Scientist: The target is a DUF427 domain-containing protein from an unclassified Mesorhizobium: MQTSPASSMHFPTAPAIVPFDGTVTVRFSDAIVASSERAKLLYEDGRNPVFYIPFEDIYFELFEKTNTTSDSPWGTASYWRVHAAGASADNFMRAYETPETAALAIARHGVFDPHKARIDADPAEDKQHTPHLPE

The starting design is a 92-residue minibinder: SNPNLTERERQKIFKKMLRYAFRAMYGSKDDPEAKEALKELVDQLNRYFLSGPDDRVLRKVRRALKRAYRKVKDKKVKKLVEKIVRLAKLLM

How does it sit?

Colleague: Every structure and binding effect described here is computed, not measured. The binder leans mainly on helices 1 and 2. Its F22 lies among the target's I32, V33, A34, D57, I58 and Y59, while its M25, V42 and D43 gather around that Y59. Helix 4 rests against the target's tail.

Scientist: With that as the baseline, what do M25->R in helix 1 and R86->F in helix 4 do?

Colleague: Together they are predicted to impair binding. Binder M25 lies against target Y59 and E61, while R86 only grazes the target's tail. The mutant cannot be placed reliably, and neither edit can be blamed alone.

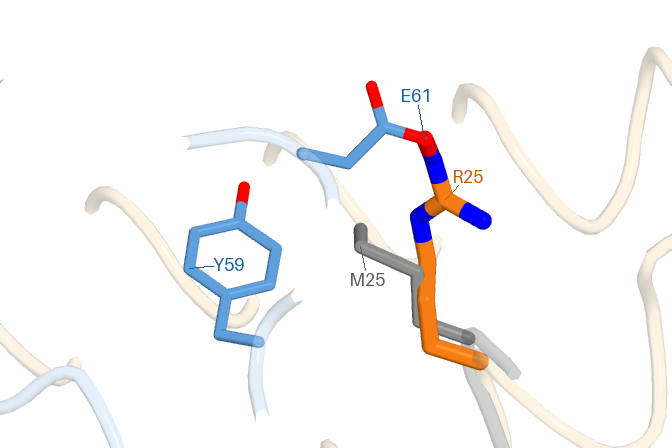
M25->R beside target Y59 and E61, with the old side chain gray, the new one orange and target residues blue. These views use one predicted model apiece and draw its polar contacts as dashes; the description keeps to bonds found in a majority of the models.

Scientist: And K15->T with Y26->M, both in helix 1?

Colleague: Predicted binding is far weaker, with no dependable placement. K15 only brushes the target, but Y26 rests against target F55, E56 and F60. Losing that aromatic packing is a plausible cause, though the edits aren't separated.

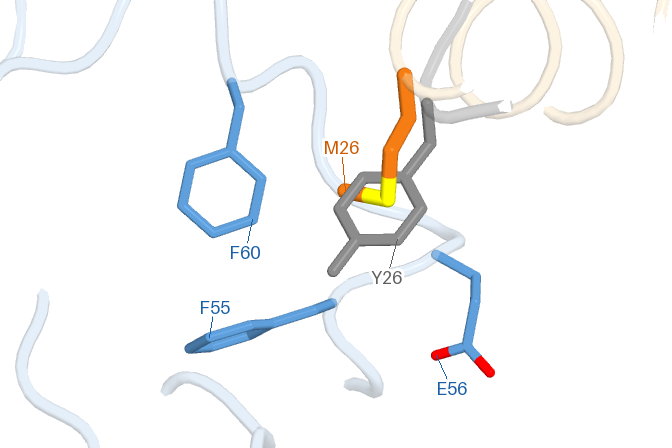
Y26->M beside target F55, E56 and F60.

Scientist: What about K39->L in helix 2?

Colleague: Computed binding goes down sharply. The lysine hardly reaches target Y59 and the mutant's position is uncertain, so the contacts don't explain the drop.

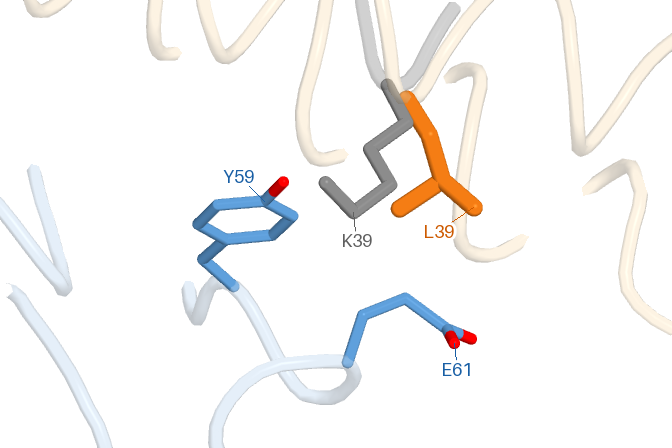
K39->L near target Y59 and E61.

Scientist: And D43->Y, a turn along?

Colleague: It is predicted to be very harmful. The aspartate hydrogen-bonds to target Y59, and a bulky ring probably cannot preserve that geometry. No clear binding arrangement emerges.

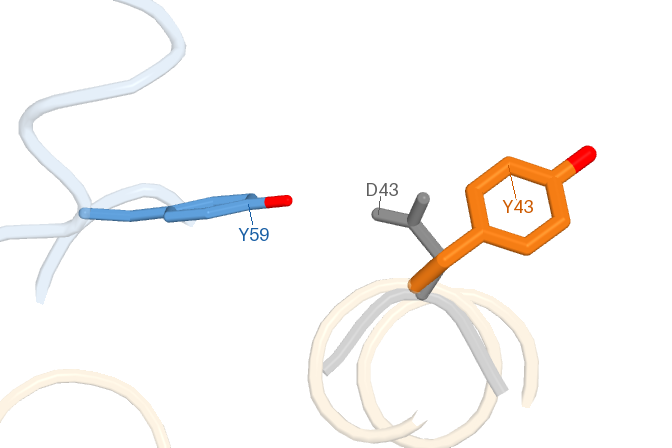
D43->Y overlaid on the baseline pose, with target Y59.

Scientist: How does F49->Y in helix 2 fare?

Colleague: It is predicted to be harmless but no better, so the baseline stays. The ring still meets target R27 and I32 and adds a hydrogen bond to R27. That gain may be offset as binder K15 approaches the similarly charged R27 and binder K12 loses its salt bridge to target E125.

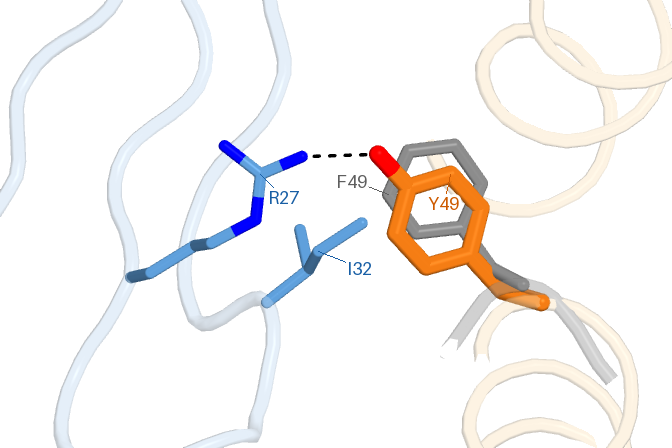
F49->Y beside target R27 and I32.

Scientist: What does F22->W do in helix 1?

Colleague: Predicted binding is weaker. Phenylalanine fits between the target's I32 to A34 strand and D57 to Y59 loop. The mutant has no settled placement, suggesting that tryptophan's larger ring fits less well.

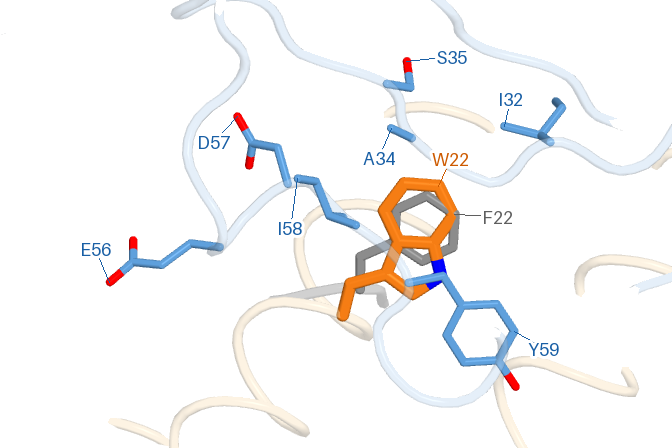
F22->W among target I32, A34, D57, I58 and Y59.

Scientist: And M25->V?

Colleague: Computed binding goes up greatly, and this mutant becomes the baseline. Valine keeps methionine's contacts with target Y59 and E61, while binder K39 gains packing and a salt bridge with E61. A compact hydrophobic side chain may cover the ring while leaving room for that charge pair.

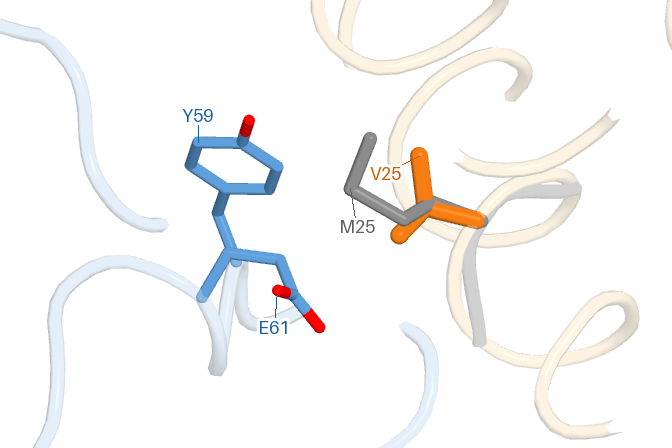
M25->V beside target Y59 and E61.

Scientist: On that baseline, what about F22->H?

Colleague: It is computed to be highly unfavorable, and the binder's position becomes unclear. Histidine is smaller and more polar, probably a poor substitute for phenylalanine against target I32, V33 and Y59.

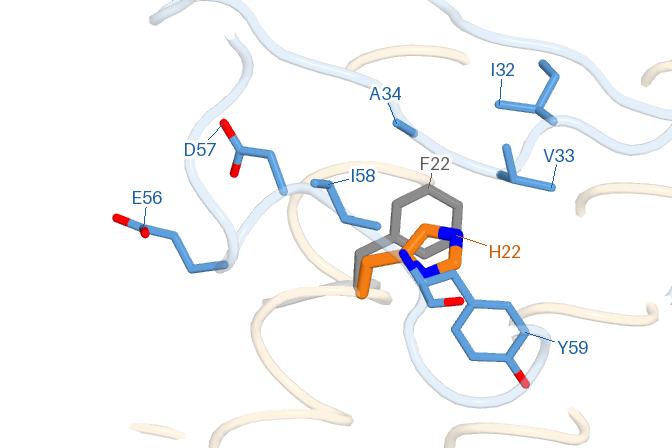
F22->H overlaid on the baseline pose, among target I32, V33, A34 and Y59.

Scientist: And L50->M in helix 2?

Colleague: Predicted binding is essentially unchanged, so leucine stays. Either side chain rests against target D30, and binder K15's lost contact with target T25 seems to matter little.

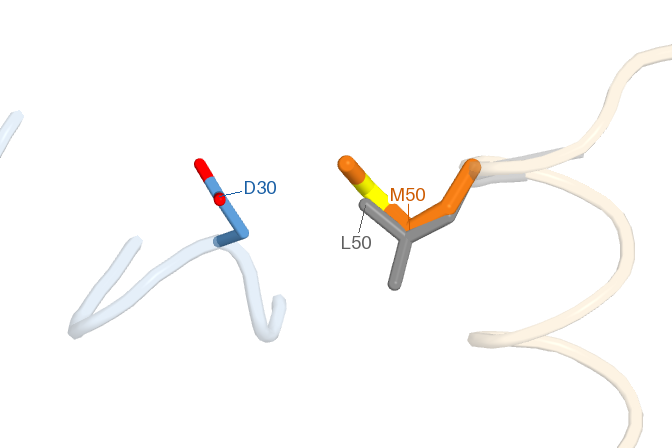
L50->M beside target D30.

Scientist: What happens with F22->K?

Colleague: It is predicted to impair binding severely, leaving no trustworthy arrangement. Lysine removes the ring between target I32 and Y59 and would probably bury a charge there, a cost that nearby target D57 apparently cannot repay.

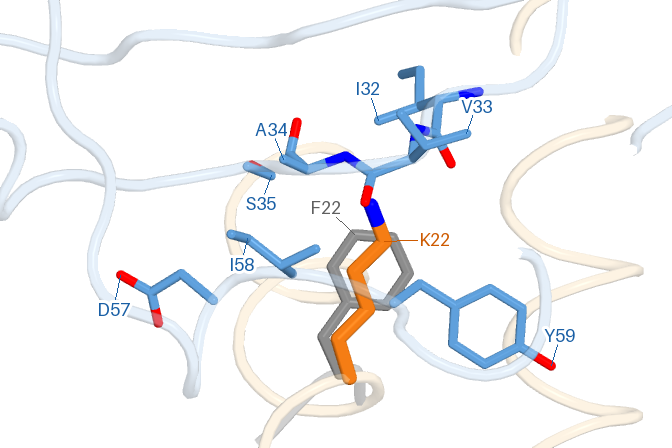
F22->K overlaid on the baseline pose, among target I32, A34, D57 and Y59.

Scientist: What about K29->P in a loop, with D55->S in helix 3?

Colleague: The pair is predicted to improve binding, and both join the baseline. Neither position touches the target steadily, before or after. Binder K15 even loses contacts with target T25 and S35, and binder K35 loses packing against target E61. Proline might stiffen the loop, but the contacts don't explain the gain, and neither edit can take sole credit.

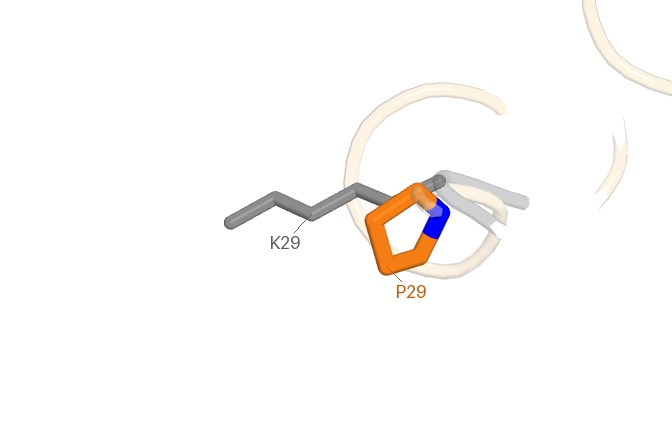
K29->P, with no target residue close enough to draw.

Scientist: And K35->Y in helix 2?

Colleague: Computed binding goes down. A salt bridge to target E61 becomes a hydrogen bond, and binder V25 loses touch with E61. That glutamate seems to prefer a positive partner here.

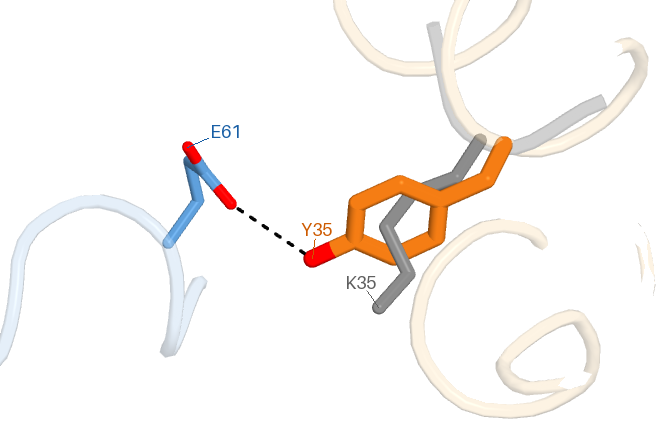
K35->Y beside target E61.

Scientist: How about V42->M in helix 2 with L90->A in helix 4?

Colleague: Predicted binding is much weaker. Methionine still meets target Y59, while alanine gives up a faint contact with target L133. The binder shifts, its R19 losing a hydrogen bond to target S35, and its V25 and N46 losing packing against target E61 and I32, respectively. Crowding at position 42 is plausible, but either edit could contribute.

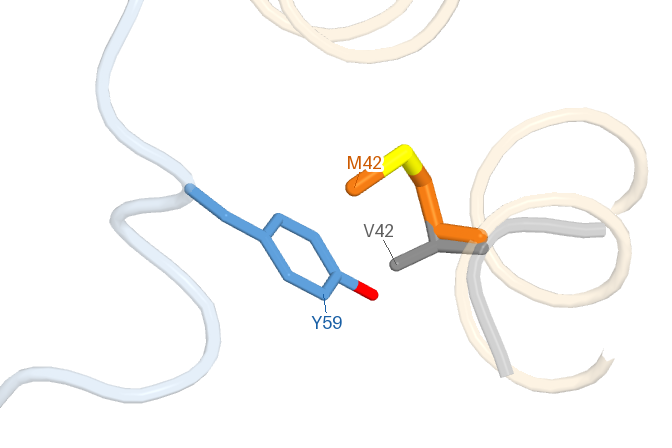
V42->M beside target Y59.

Scientist: What does N46->E do in helix 2?

Colleague: It is predicted to be very harmful, and the mutant cannot be positioned with confidence. Asparagine lies against target I32 and hydrogen-bonds to its backbone. Glutamate is longer, charged and lacks the amide's donor, so it probably cannot do the same.

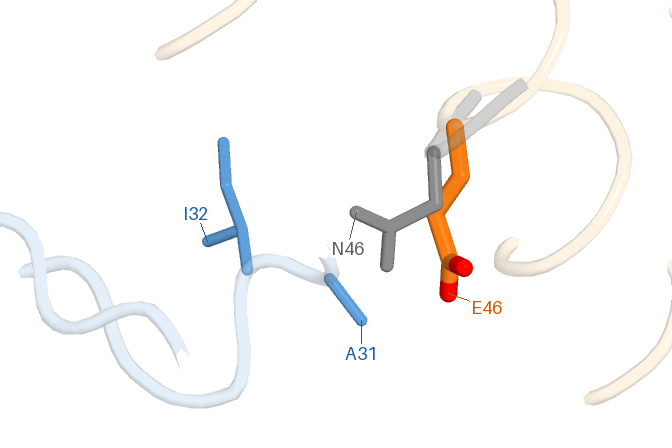
N46->E overlaid on the baseline pose, with target A31 and I32.

Scientist: And V42->L alone?

Colleague: Computed binding goes down steeply. Leucine keeps contact with target Y59, but binder V25 loses it, binder Y26 leaves target F60, and binder R19 loses its hydrogen bond to target S35. New contacts by binder K15, F22 and R23 don't compensate. Extra bulk here appears to unsettle the surrounding fit.

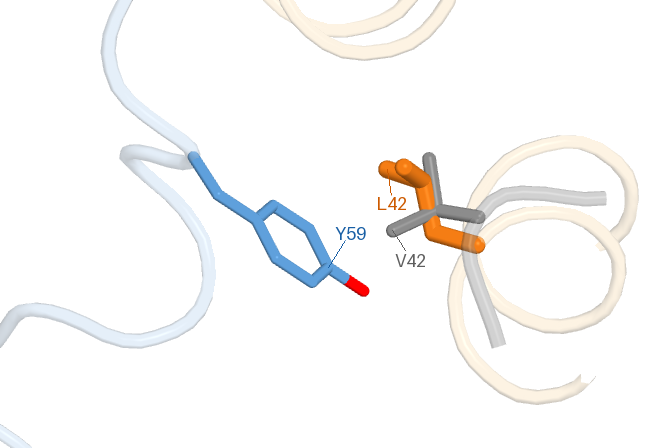
V42->L beside target Y59.

Scientist: What about R23->S in helix 1?

Colleague: It is computed to be strongly unfavorable, with no reliable placement. Although close to the target's positive R38, the baseline arginine lies along target E56 and forms a salt bridge with target D57. Serine presumably lacks the reach and charge needed.

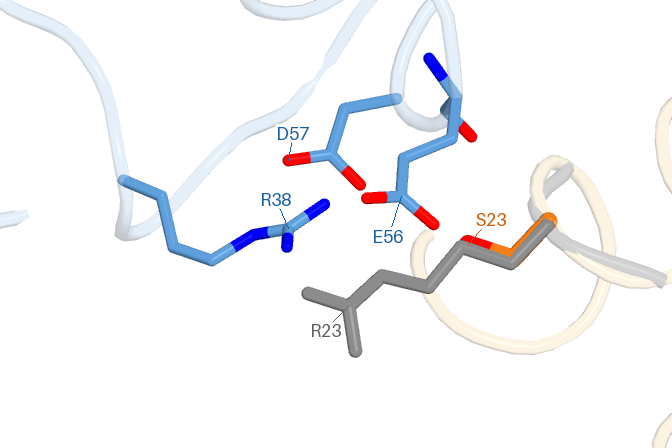
R23->S overlaid on the baseline pose, with target R38, E56 and D57.

Scientist: And R19->Q in the same helix?

Colleague: Predicted binding is stronger, making this the baseline. Glutamine still lies against target S35, S36 and E37, trading the S35 hydrogen bond and E37 salt bridge for hydrogen bonds to E37's backbone and side chain. Binder K16 gains contact with E37, and binder R23 adds a backbone hydrogen bond to target E56. The shorter side chain may let the helix seat better.

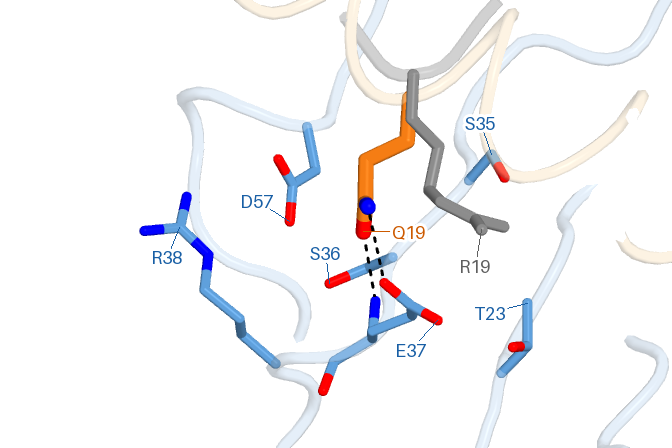
R19->Q near target S35, S36, E37 and R38.

Scientist: How does R23->M fare?

Colleague: It is predicted to impair binding greatly, and the arrangement becomes uncertain. Methionine offers length for packing against target E56 but cannot form the salt bridge to target D57. Together with serine's result, that suggests the charge matters.

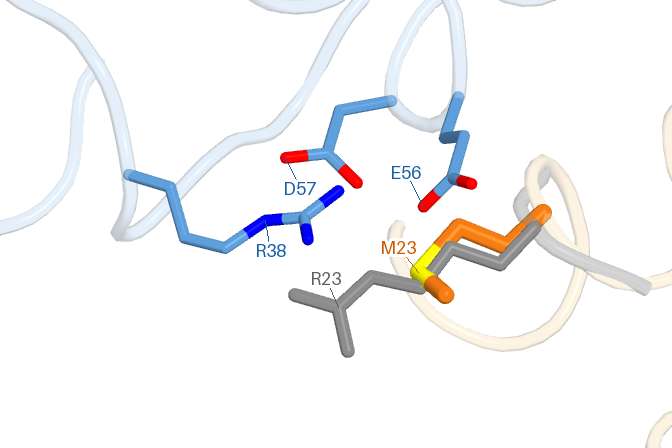
R23->M overlaid on the baseline pose, with target R38, E56 and D57.

Scientist: Which design is best overall?

Colleague: The one carrying R19->Q, M25->V, K29->P and D55->S, with a confidently modelled interface and far stronger predicted binding than the start: SNPNLTERERQKIFKKMLQYAFRAVYGSPDDPEAKEALKELVDQLNRYFLSGPDSRVLRKVRRALKRAYRKVKDKKVKKLVEKIVRLAKLLM

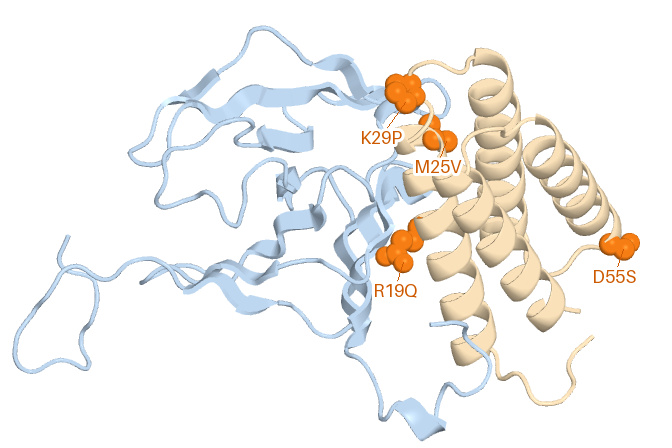
The whole final complex, with the target pale blue, the binder pale orange and side chains that differ from the start as orange spheres.

Scientist: So what does this target want from a binder?

Colleague: The predictions favor phenylalanine at binder position 22, between target I32 and Y59, compact valines at 25 and 42 against Y59, and probably an aromatic ring at 26. Around that core, they favor hydrogen bonds from binder Q19, N46 and, judging from the start, D43. They also favor positive partners for the target's acids: binder R23 for D57, and binder K35 and K39 for E61. Binder positions 49 and 50 tolerate conservative edits. Avoid resizing the ring at 22 or making it polar, adding bulk at 42 or 43, putting an acid at 46, or removing those positive charges.